# Designing a minibinder for a Nocardioides acyl-CoA dehydrogenase/oxidase domain

The target is an acyl-CoA dehydrogenase/oxidase C-terminal domain-containing protein from Nocardioides.

Target sequence: MEFILTEEQQAFADSLDRLLVTSDTPAVNRAAAGGDSTAADTLWARLEQQGVGDPDLGPVEVAAVFEVLGRHAVPVPSAHFDATDLGVLANAAYLLGAGERLLADSVTYVKQRRQFGREIGSYQAIKHQLADVRIALDFARPLVFGAACAPGEQAVSAAKVGAYDAAYRASRAALQVHGAIGYTLECDISIWMQRVLDLKHLGGSPQWHRERILASLLARRNPTSATPKPDTRHAETRIPS

Starting binder, the first template: MRRRYRRKGRELARIFIESGADKDVIKEILKQSLRRQLDFLRENELSEEFREAVIEFEEYMETVIEEFRNR

Here is the predicted structure of the unmutated complex.
């Protein structure tokens, strides 16, 4: 009965979300991109005091926490996105959160354009594209939290593949919505889009993970010819993240 | 369109079965995802525009549950 977030786990995620709402993470990211990581280091230290990054966090906590971090584009030290099952799970959860934020901001922007009475010529096509993003996120979420509840090599690889696909689709839709509508708009979506790109290859690329899933399926079909080496996890860990 | 989501549901179920996931845990994960989807659409007053997405997710859920039943 470990899937459902306990009241304590939900309260932890909600507390982090409240902290991050007031942390101006876009400004933190812009300063870090400009070479000043002081605000990012300070923010990370505050999150660590709340229990984020604690090596004793279980997979369910990691998924819940990193989804919140992704929604706020927190500049997480890349060491947390290594090729271990837990690092891949954290990566997938972060991508899920970033995709949810990109969709939410895109919906908000579309609604603002409607309020001003300025419809764009492809408005129905944009709504259809946003619905496709919603579907992709709904496919990814069970993969992430299912992997958190029953961790395993194949499960976390599927979570990474699904979460990246959803976050990428959300990025593309967000770009089309904001670029197609605003001529002089400045918006923070580029920060989330960049985080999606940054995480793509950490802990193994989506293609590497698809190949790992396929290899597992072929091994089940013919178990005597495709014995996975005990160090599949170690080889993945020693490959650059 | 519906065949696409049936295939995805079977694939997800096989991954969770291989991982040793409990059927009731996976069922609850899917219910929580549906609840989050409905809350998101309601909070943004877009429930009508995204109704097709809800229908497709429900078909996906049914397929996953069916695959666990067959095990």
């Amino acid at each position: 009965m470990e899937f459902i977030l306990t009241e304590e786990q939900q309260a932890f995620a909600d507390s982090l979300d409240r902290l991050l709402v007031t942390s101006d993470t876009p400004a933190v990211n812009r300063a870090a991109a400009g070479g000043d990581s002081t605000a990012a280091d300070t923010l990370w230290a505050r999150l660590e005091q709340q229990g984020v990054g604690d090596p004793d966090l279980g997979p369910v906590e990691v998924a819940a926490v990193f989804e919140v971090l992704g929604r706020h584009a927190v500049p997480v030290p890349s060491a947390h996105f290594d090729a271990t099952d837990l690092g891949v799970l954290a990566n997938a959860a972060y991508l899920l959160g970033a995709g949810e934020r990109l969709l939410a901001d895109s919906v908000t922007y579309v609604k603002q354009r409607r309020q001003f009475g300025r419809e764009i010529g492809s408005y129905q096509a944009i709504k259809h594209q946003l619905a496709d993003v919603r579907i992709a996120l709904d496919f990814a979420r069970p993969l992430v939290f299912g992997a958190a509840c029953a961790p395993g090599e194949q499960a976390v690889s599927a979570a990474k593949v699904g979460a990246y696909d959803a976050a990428y689709r959300a990025s593309r839709a967000a770009l089309q919505v904001h670029g197609a509508i605003g001529y002089t708009l400045e918006c923070d979506i580029s920060i989330w889009m960049q985080r999606v790109l940054d995480l793509k290859h950490l802990g193994g690329s989506p293609q590497w993970h698809r190949e790992r899933i396929l290899a597992s399926l072929l091994a089940r079909r013919n178990p005597t010819s495709a014995t996975p080496k005990p160090d599949t996890r170690h080889a993945e860990t020693r490959i650059p993240s | 369109m519906r065949r696409r989501y049936r295939r995805k549901g079977r694939e997800l179920a096989r991954i969770f079965i291989e991982s040793g996931a409990d059927k009731d845990v996976i069922k609850e994960i899917l219910k929580q995802s549906l609840r989050r989807q409905l809350d998101f659409l309601r909070e943004n007053e877009l429930s009508e525009e995204f109704r097709e997405a809800v229908i497709e997710f429900e078909e996906y859920m049914e397929t996953v549950i069916e695959e666990f039943r067959n095990r």

Every structure and binding effect described here is a computational prediction, not a measurement.

## The edges of the binding site

Does the Ser19→Asn/Glu45→Gly mutant enhance binding of the binder to the target?

Prediction: Yes, it enhances binding, and becomes the template. In binder helix 1, Ser19 only grazes target Ala150 and Ala155, whereas the longer Asn rests against Ala150 and hydrogen-bonds to its backbone. In the loop after helix 2, Glu45 has no lasting partner, and Gly just brushes target Lys127. The new hydrogen bond is a plausible cause, though the replacements are not tested separately.

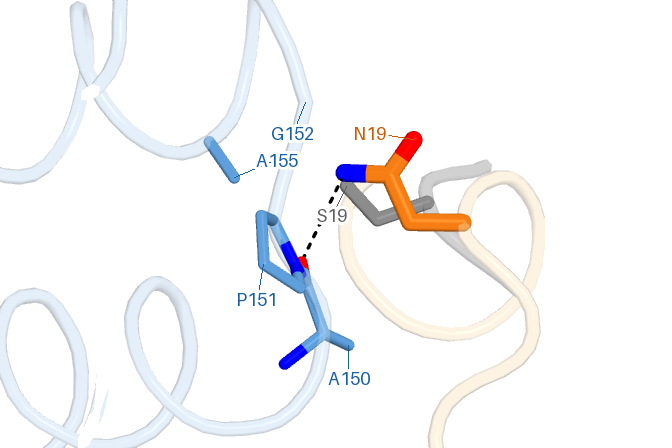
Ser19→Asn beside target Ala150, Pro151, Gly152 and Ala155, with the old side chain gray, the new one orange and the target's residues blue. Throughout, dashed lines are the polar contacts of just the one model drawn; the text goes by what most predictions agree on, which may be fewer bonds.

Would Phe40→Ile/Glu49→Gln leave the binder binding any differently from the template?

Prediction: Yes, far more weakly, so the template stays. Binder Phe40, in helix 2, lies against target Leu103, Val107 and Arg134, and Glu49, in helix 3, hydrogen-bonds to target Gln124. The mutant cannot be placed reliably, so its contacts are unknown. A shorter, branched Ile may fail to cover the patch that the ring does.

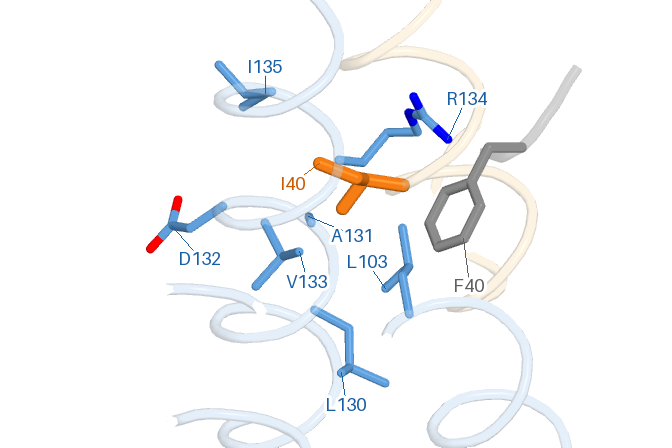
Phe40→Ile, laid onto the template's pose, near target Leu103, Leu130, Ala131 and Arg134.

Say we engineer Lys8→Val/Arg14→Gln/Ala21→Gln/Leu30→Phe into the binder. Gain, loss, or no real change?

Prediction: A large loss, and the template is kept. In binder helix 1, Lys8 leans on target Phe139 and Arg14 sits near the similarly charged target Arg220. Binder loop residue Ala21 skims target Ala150, and Leu30 in helix 2 meets target Pro142. No dependable complex emerges. Larger side chains at 21 and 30 could crowd the interface, but no single replacement can be blamed.

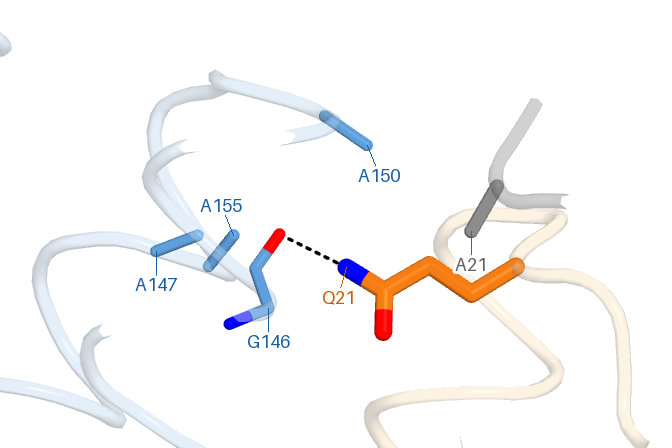
Ala21→Gln near target Gly146, Ala147, Ala150 and Ala155.

Is complex formation favoured or disfavoured by Asn19→Met/Arg36→Ser?

Prediction: Strongly disfavoured; the template stands. Met cannot reproduce the side-chain hydrogen bond from binder Asn19 to target Ala150. In helix 2, Ser gives up the long side chain that binder Arg36 lays against target Arg141 despite their matching charges. Both losses may matter, but the mutant's position on the target is too uncertain to tell.

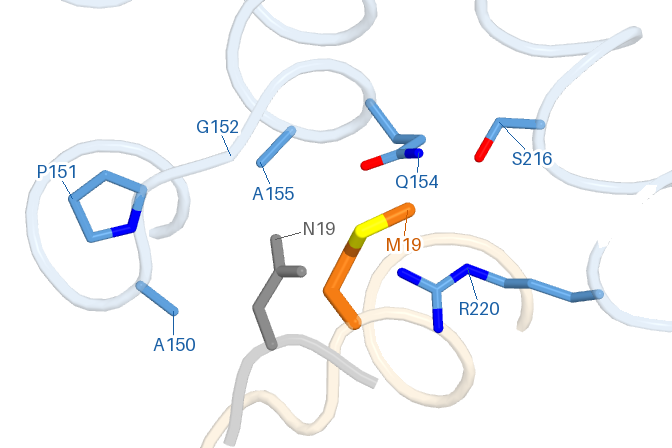
Asn19→Met near target Ala150, Pro151, Gln154 and Ala155.

## Around the turn between helices 2 and 3

Is Glu43→Tyr/Leu46→Arg likely to strengthen binding?

Prediction: No, it probably weakens it greatly, and is set aside. Neither Glu nor Tyr at binder position 43, late in helix 2, finds a steady partner. Leu46, opening helix 3, rests on target Lys127, while Arg only brushes target Gln124 and His128, perhaps because a positive charge is unwelcome near that lysine. Binder Glu49 gains a hydrogen bond to His128, but Asn19 loses its bond to target Ala150.

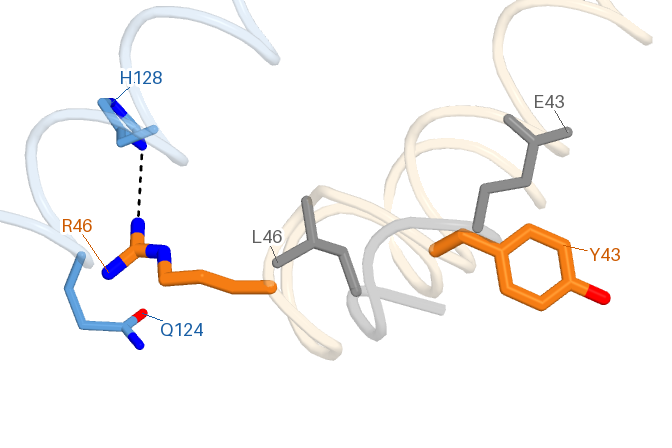
Leu46→Arg/Glu43→Tyr with target Gln124 and His128, the old binder laid onto the new pose.

What is the net effect on binding when the template is altered to give Asn44→Met/Phe50→Lys?

Prediction: A large net gain, making this the template. At the end of binder helix 2, Asn44 hardly reaches target Val107 and Lys111; Met settles against target Lys127 and hydrogen-bonds to it through its own backbone. In helix 3, Lys50 keeps the phenylalanine's contacts with target His128 and Ala131 and adds a salt bridge to Asp132. Lysine seems suited here because its hydrocarbon stem covers surface while its tip pairs with an acid. Binder Glu43 also gains a salt bridge to Lys111, so the benefit may be shared.

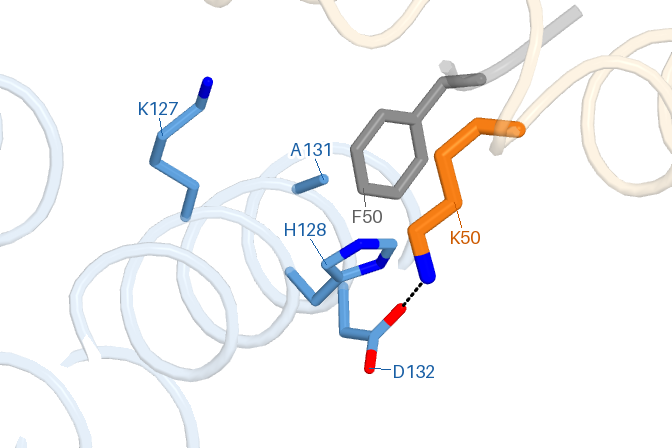
Phe50→Lys with target Lys127, His128, Ala131 and Asp132.

## The face formed by the three helices

Does the Arg14→His/Phe16→Leu/Glu18→Phe/Lys50→Glu mutant enhance binding?

Prediction: No, it reduces binding sharply, and the template remains. In binder helix 1, His14 drops the arginine's hydrogen bond to target Gln154, and Leu16 loses the phenylalanine's contact with target Gly146. Phe18 spreads over target Gln154, Ser216, Leu217 and Arg220 but forfeits the salt bridge to Arg220. Glu50 disengages, plausibly repelled by target Asp132, and the binder changes position.

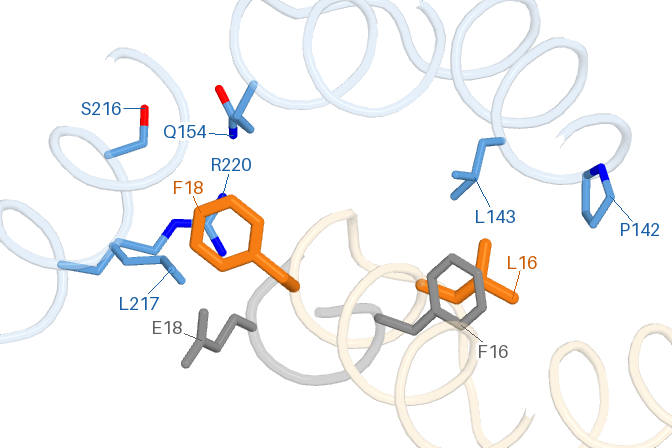
Glu18→Phe/Phe16→Leu with target Pro142, Leu143, Gln154, Leu217 and Arg220, the old binder laid onto the new pose.

Would Gln37→Met/Glu43→Tyr leave the binder binding any differently from the template?

Prediction: Yes, more strongly, and both helix 2 replacements are carried forward. Binder Gln37 touches target Ile135 and hydrogen-bonds to Asp138; Met lies against both and bonds to Asp138 through its backbone. Its nonpolar side chain may be a better neighbour for isoleucine. Tyr43 trades a salt bridge with target Lys111 for close packing against it. Tyr43 also appears in an earlier losing mutant, a reminder that a shared outcome does not settle one residue's worth.

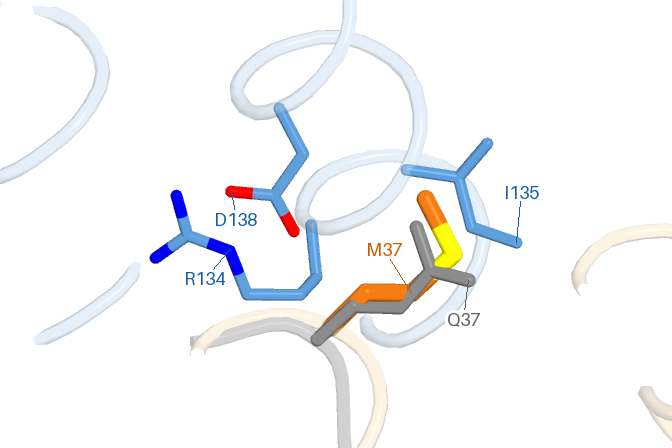
Gln37→Met with target Arg134, Ile135 and Asp138.

Say we introduce Asn19→Gln/Tyr60→Ala. Gain, loss, or no real change?

Prediction: A large loss, leaving the template in place. Binder Gln19, one carbon longer than Asn, meets target Ala155 and misses the Ala150 backbone, suggesting that reach matters as well as the amide. In helix 3, Ala60 loses the tyrosine's contact with target Phe139. The binder moves, pulling its Ile15 off target Gln154 and Ala155.

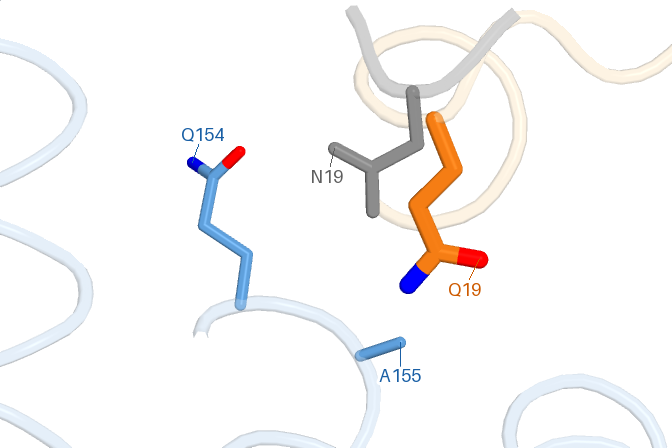
Asn19→Gln with target Gln154 and Ala155, the old binder laid onto the new pose.

Is complex formation favoured or disfavoured by Phe16→Glu/Ile29→Phe?

Prediction: Strongly disfavoured, so neither is kept. The partners are unchanged: target Gly146 for binder position 16, and target Ile4, Pro142 and Phe145 for position 29 in helix 2. Yet the binder sits differently, with its Arg36 leaving target Arg141 for Arg134 and Asp138. An acid on a nonpolar surface, or a ring too bulky for the isoleucine's space, could be responsible.

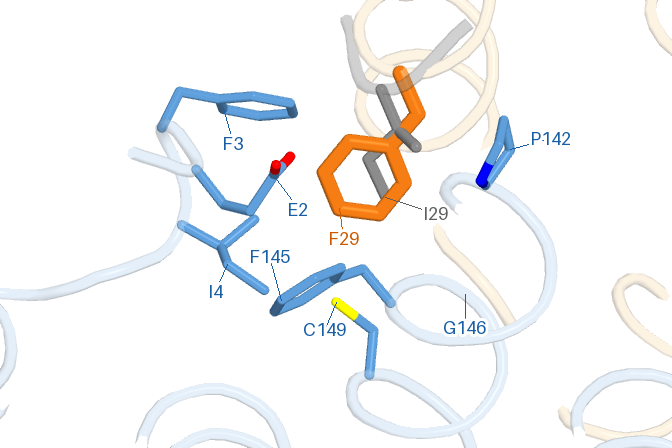
Ile29→Phe among target Ile4, Pro142, Phe145 and Gly146.

Is Ala21→Gly/Glu28→Ala/Arg36→Phe/Phe40→Leu likely to strengthen binding?

Prediction: No, it probably weakens it severely; the template holds. Binder Phe40 now spans target Leu103, Val107, Leu130, Ala131 and Arg134, a broad patch that Leu may underfill. Also replaced are the helix 2 side chains touching target Phe3 (Glu28) and Arg141 (Arg36), and Gly21 may loosen the loop. Without a trustworthy model of the complex, these remain guesses.

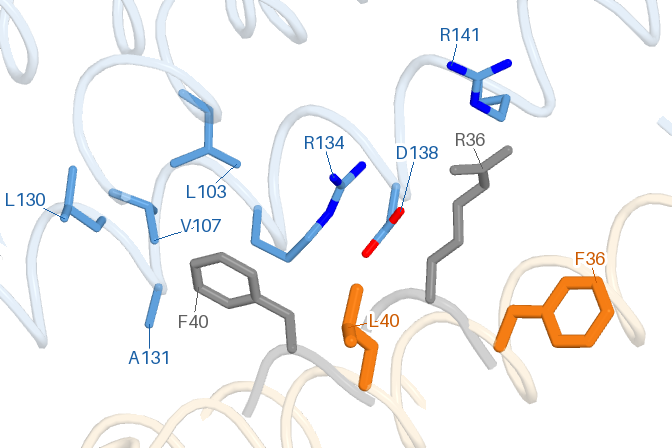
Phe40→Leu/Arg36→Phe, laid onto the template's pose, near target Leu103, Val107, Leu130, Arg134 and Arg141.

What is the net effect on binding of Glu18→Gln/Ser33→Asp/Arg36→Ala/Phe40→Trp?

Prediction: A large net loss, and the template is unchanged. In helix 2, binder Ser33 hydrogen-bonds to the backbone of target Asp138; Asp loses that bond and sets acid beside acid, a likely penalty. Binder Gln18 exchanges the salt bridge to target Arg220 for a hydrogen bond, and Ala36 lets go of target Arg141. Trp40 keeps the phenylalanine's partners, so its own effect is unclear.

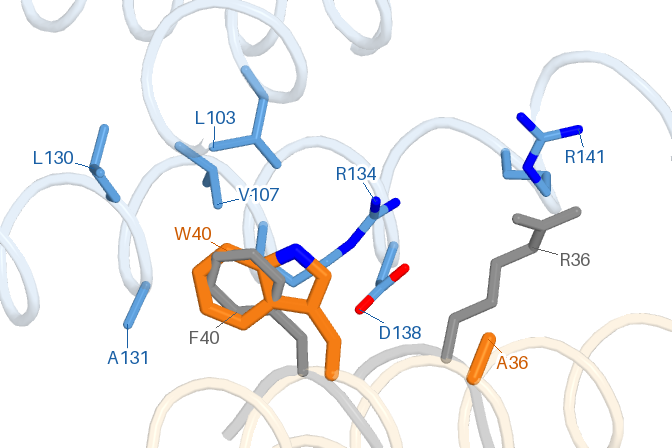
Phe40→Trp/Arg36→Ala with target Leu103, Val107, Leu130, Arg134, Asp138 and Arg141.

## The loops and the flanking helices

Does the Ala21→Ile/Leu46→Phe mutant enhance binding?

Prediction: No, it reduces binding greatly, and is dropped. Binder Ile21 lies against target Gly146 and Ala150, where Ala makes only glancing contact, and Phe46 adds target Ala131 to the leucine's Lys127 and His128. Binder Met44 stops resting on Lys127, but the contacts do little to explain so large a decline.

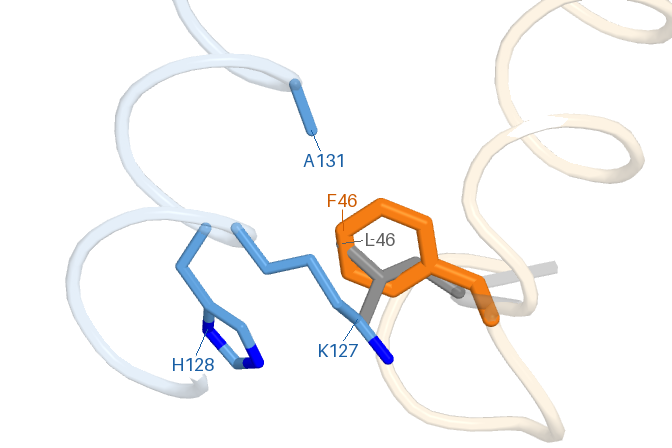
Leu46→Phe with target Lys127, His128 and Ala131.

Would Glu18→Trp/Met37→Phe/Phe40→Asp/Phe57→Met leave the binder binding any differently?

Prediction: Yes, far more weakly; the template stays. Binder Asp40 retains only target Val107, and its charge seems ill suited to this largely nonpolar patch. Trp18 reaches target Gln154, Ile213 and Leu217 but cannot form the Arg220 salt bridge. As the binder reorients, Phe37 leaves target Ile135 and Asp138 for Ala131 and Arg134, and Met57, in helix 3, meets Ile135 instead of Phe139.

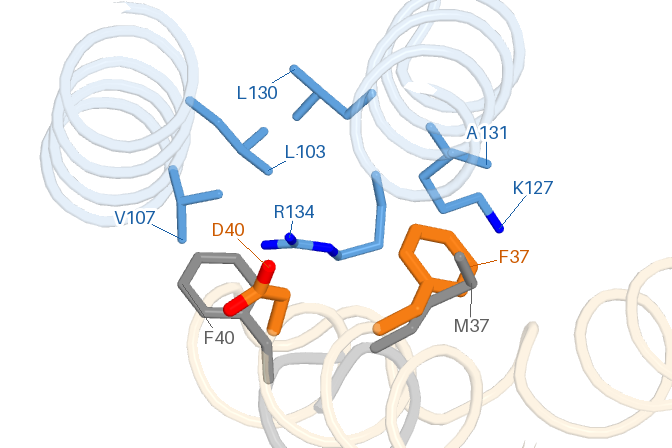
Phe40→Asp/Met37→Phe with target Leu103, Val107, Leu130, Ala131 and Arg134, the old binder laid onto the new pose.

Say we engineer in Leu46→Ile/Tyr60→Pro. Gain, loss, or no real change?

Prediction: A large loss, so the template is retained. Binder Leu46 rests on target Lys127 and His128, and Tyr60 on target Phe139; the mutant yields no credible arrangement. Proline lacks the backbone NH that a helix needs and may distort helix 3, while Ile branches closer to the backbone than Leu and may fit differently.

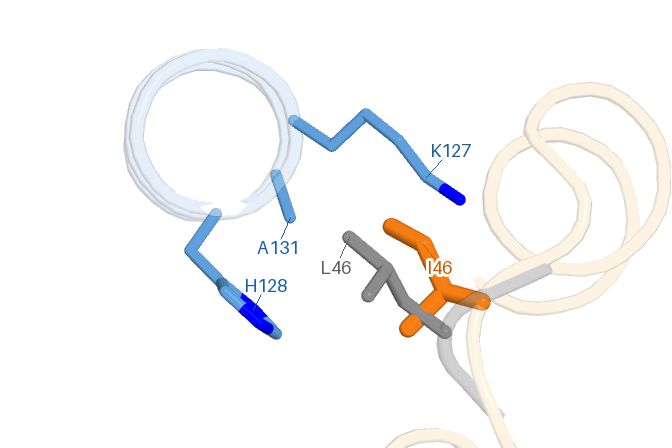
Leu46→Ile near target Lys127, His128 and Ala131.

Is complex formation favoured or disfavoured by Met1→Ser/Leu12→Phe/Gln32→Asn/Ala53→Ser?

Prediction: Favoured, and this mutant becomes the template. In binder helix 1, Phe12 covers target Pro142 as well as the leucine's partner Leu143, and binder Phe16 gains target Ala147 and Ala155. Fuller nonpolar packing may account for the gain. Binder position 1 stays unengaged, Asn32 in helix 2 sheds faint contacts with target Met1 and Glu2, and Ser53 in helix 3 meets target Ile135 as Ala does.

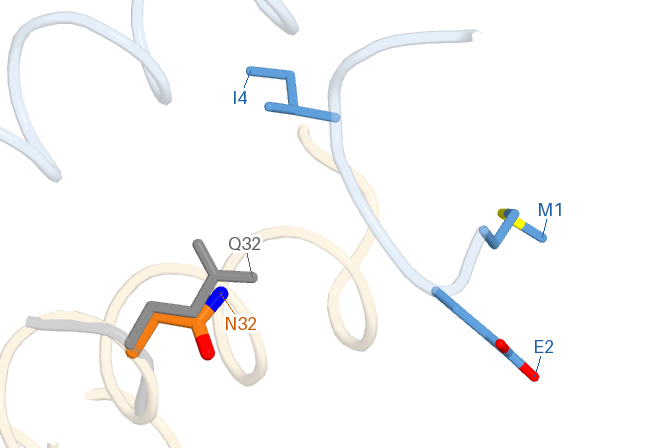
Gln32→Asn near target Met1, Glu2 and Ile4.

Is Tyr5→Arg/Ile26→Phe/Lys50→Pro/Phe57→Tyr likely to strengthen binding?

Prediction: No, it probably weakens it greatly, and is not kept. In binder helix 1, Arg5 loses the tyrosine's contact with target Phe139. Pro50 abandons target His128, Ala131 and Asp132 and may disturb helix 3. These losses apparently outweigh the additions: Phe26 in helix 2 lies against target Pro142 and Gly146, where Ile merely skims Gly146, and Tyr57 keeps Phe139 while hydrogen-bonding to the target's Asp138 backbone.

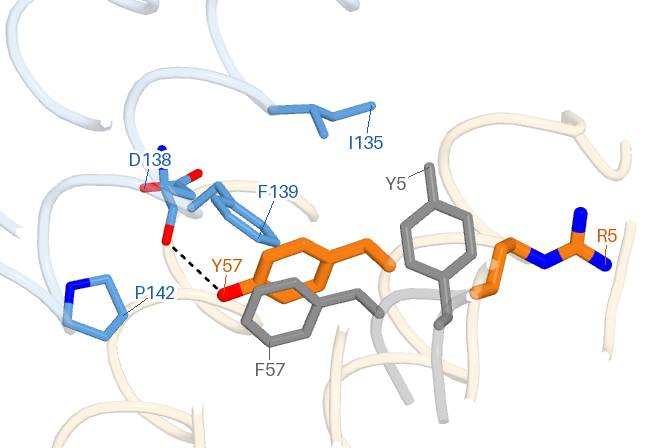
Phe57→Tyr/Tyr5→Arg with target Ile135, Asp138, Phe139 and Pro142.

## The complete interface

The best design overall is the template reached with Met1→Ser/Leu12→Phe/Gln32→Asn/Ala53→Ser. It also carries Ser19→Asn, Glu45→Gly, Asn44→Met, Phe50→Lys, Gln37→Met and Glu43→Tyr. Its interface is modelled with confidence, and it is predicted to bind far better than the starting binder.

Final sequence: SRRRYRRKGREFARIFIENGADKDVIKEILKNSLRRMLDFLRYMGLSEEKRESVIEFEEYMETVIEEFRNR

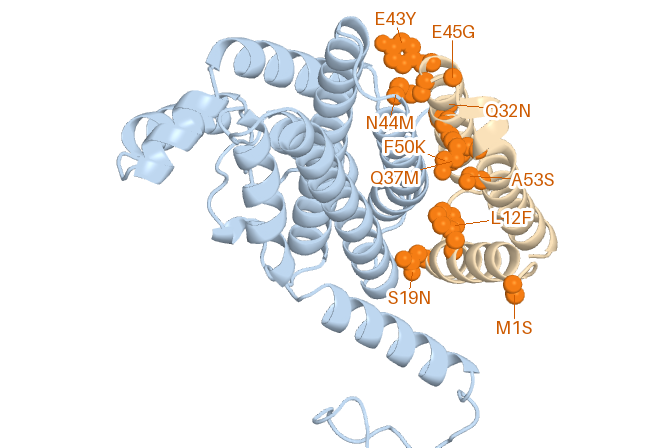
The final complex, with the target pale blue, the binder pale orange and side chains that differ from the start as orange spheres.

The predictions favour a mostly nonpolar binder face, though replacements always come in groups, so each preference is an inference. Binder Phe40 covers the target patch around Leu103, Val107 and Leu130, while Tyr5, Phe57 and Tyr60 gather around target Phe139. Binder Phe12, Ile15, Phe16, Ile29 and Leu30 cover the target surface from Pro142 to Ala155. Flexible methionines suit binder positions 37 and 44, with Leu46 beside target Lys127 and His128.

The favoured polar residues have specific partners. Binder Asn19 and Ser33 hydrogen-bond to the target backbone at Ala150 and Asp138, and binder Glu18 and Lys50 form salt bridges with target Arg220 and Asp132.

The predictions argue against acids at binder positions 16, 33, 40 and 50, proline in helix 3, and stripping the rings that meet target Phe139. Every mutant replacing binder Glu18, Ala21, Arg36, Phe40 or Leu46 fares far worse, so these are best left alone, even Arg36 with its positively charged target neighbours. Added bulk is favoured only where it seems to fit without displacing existing contacts.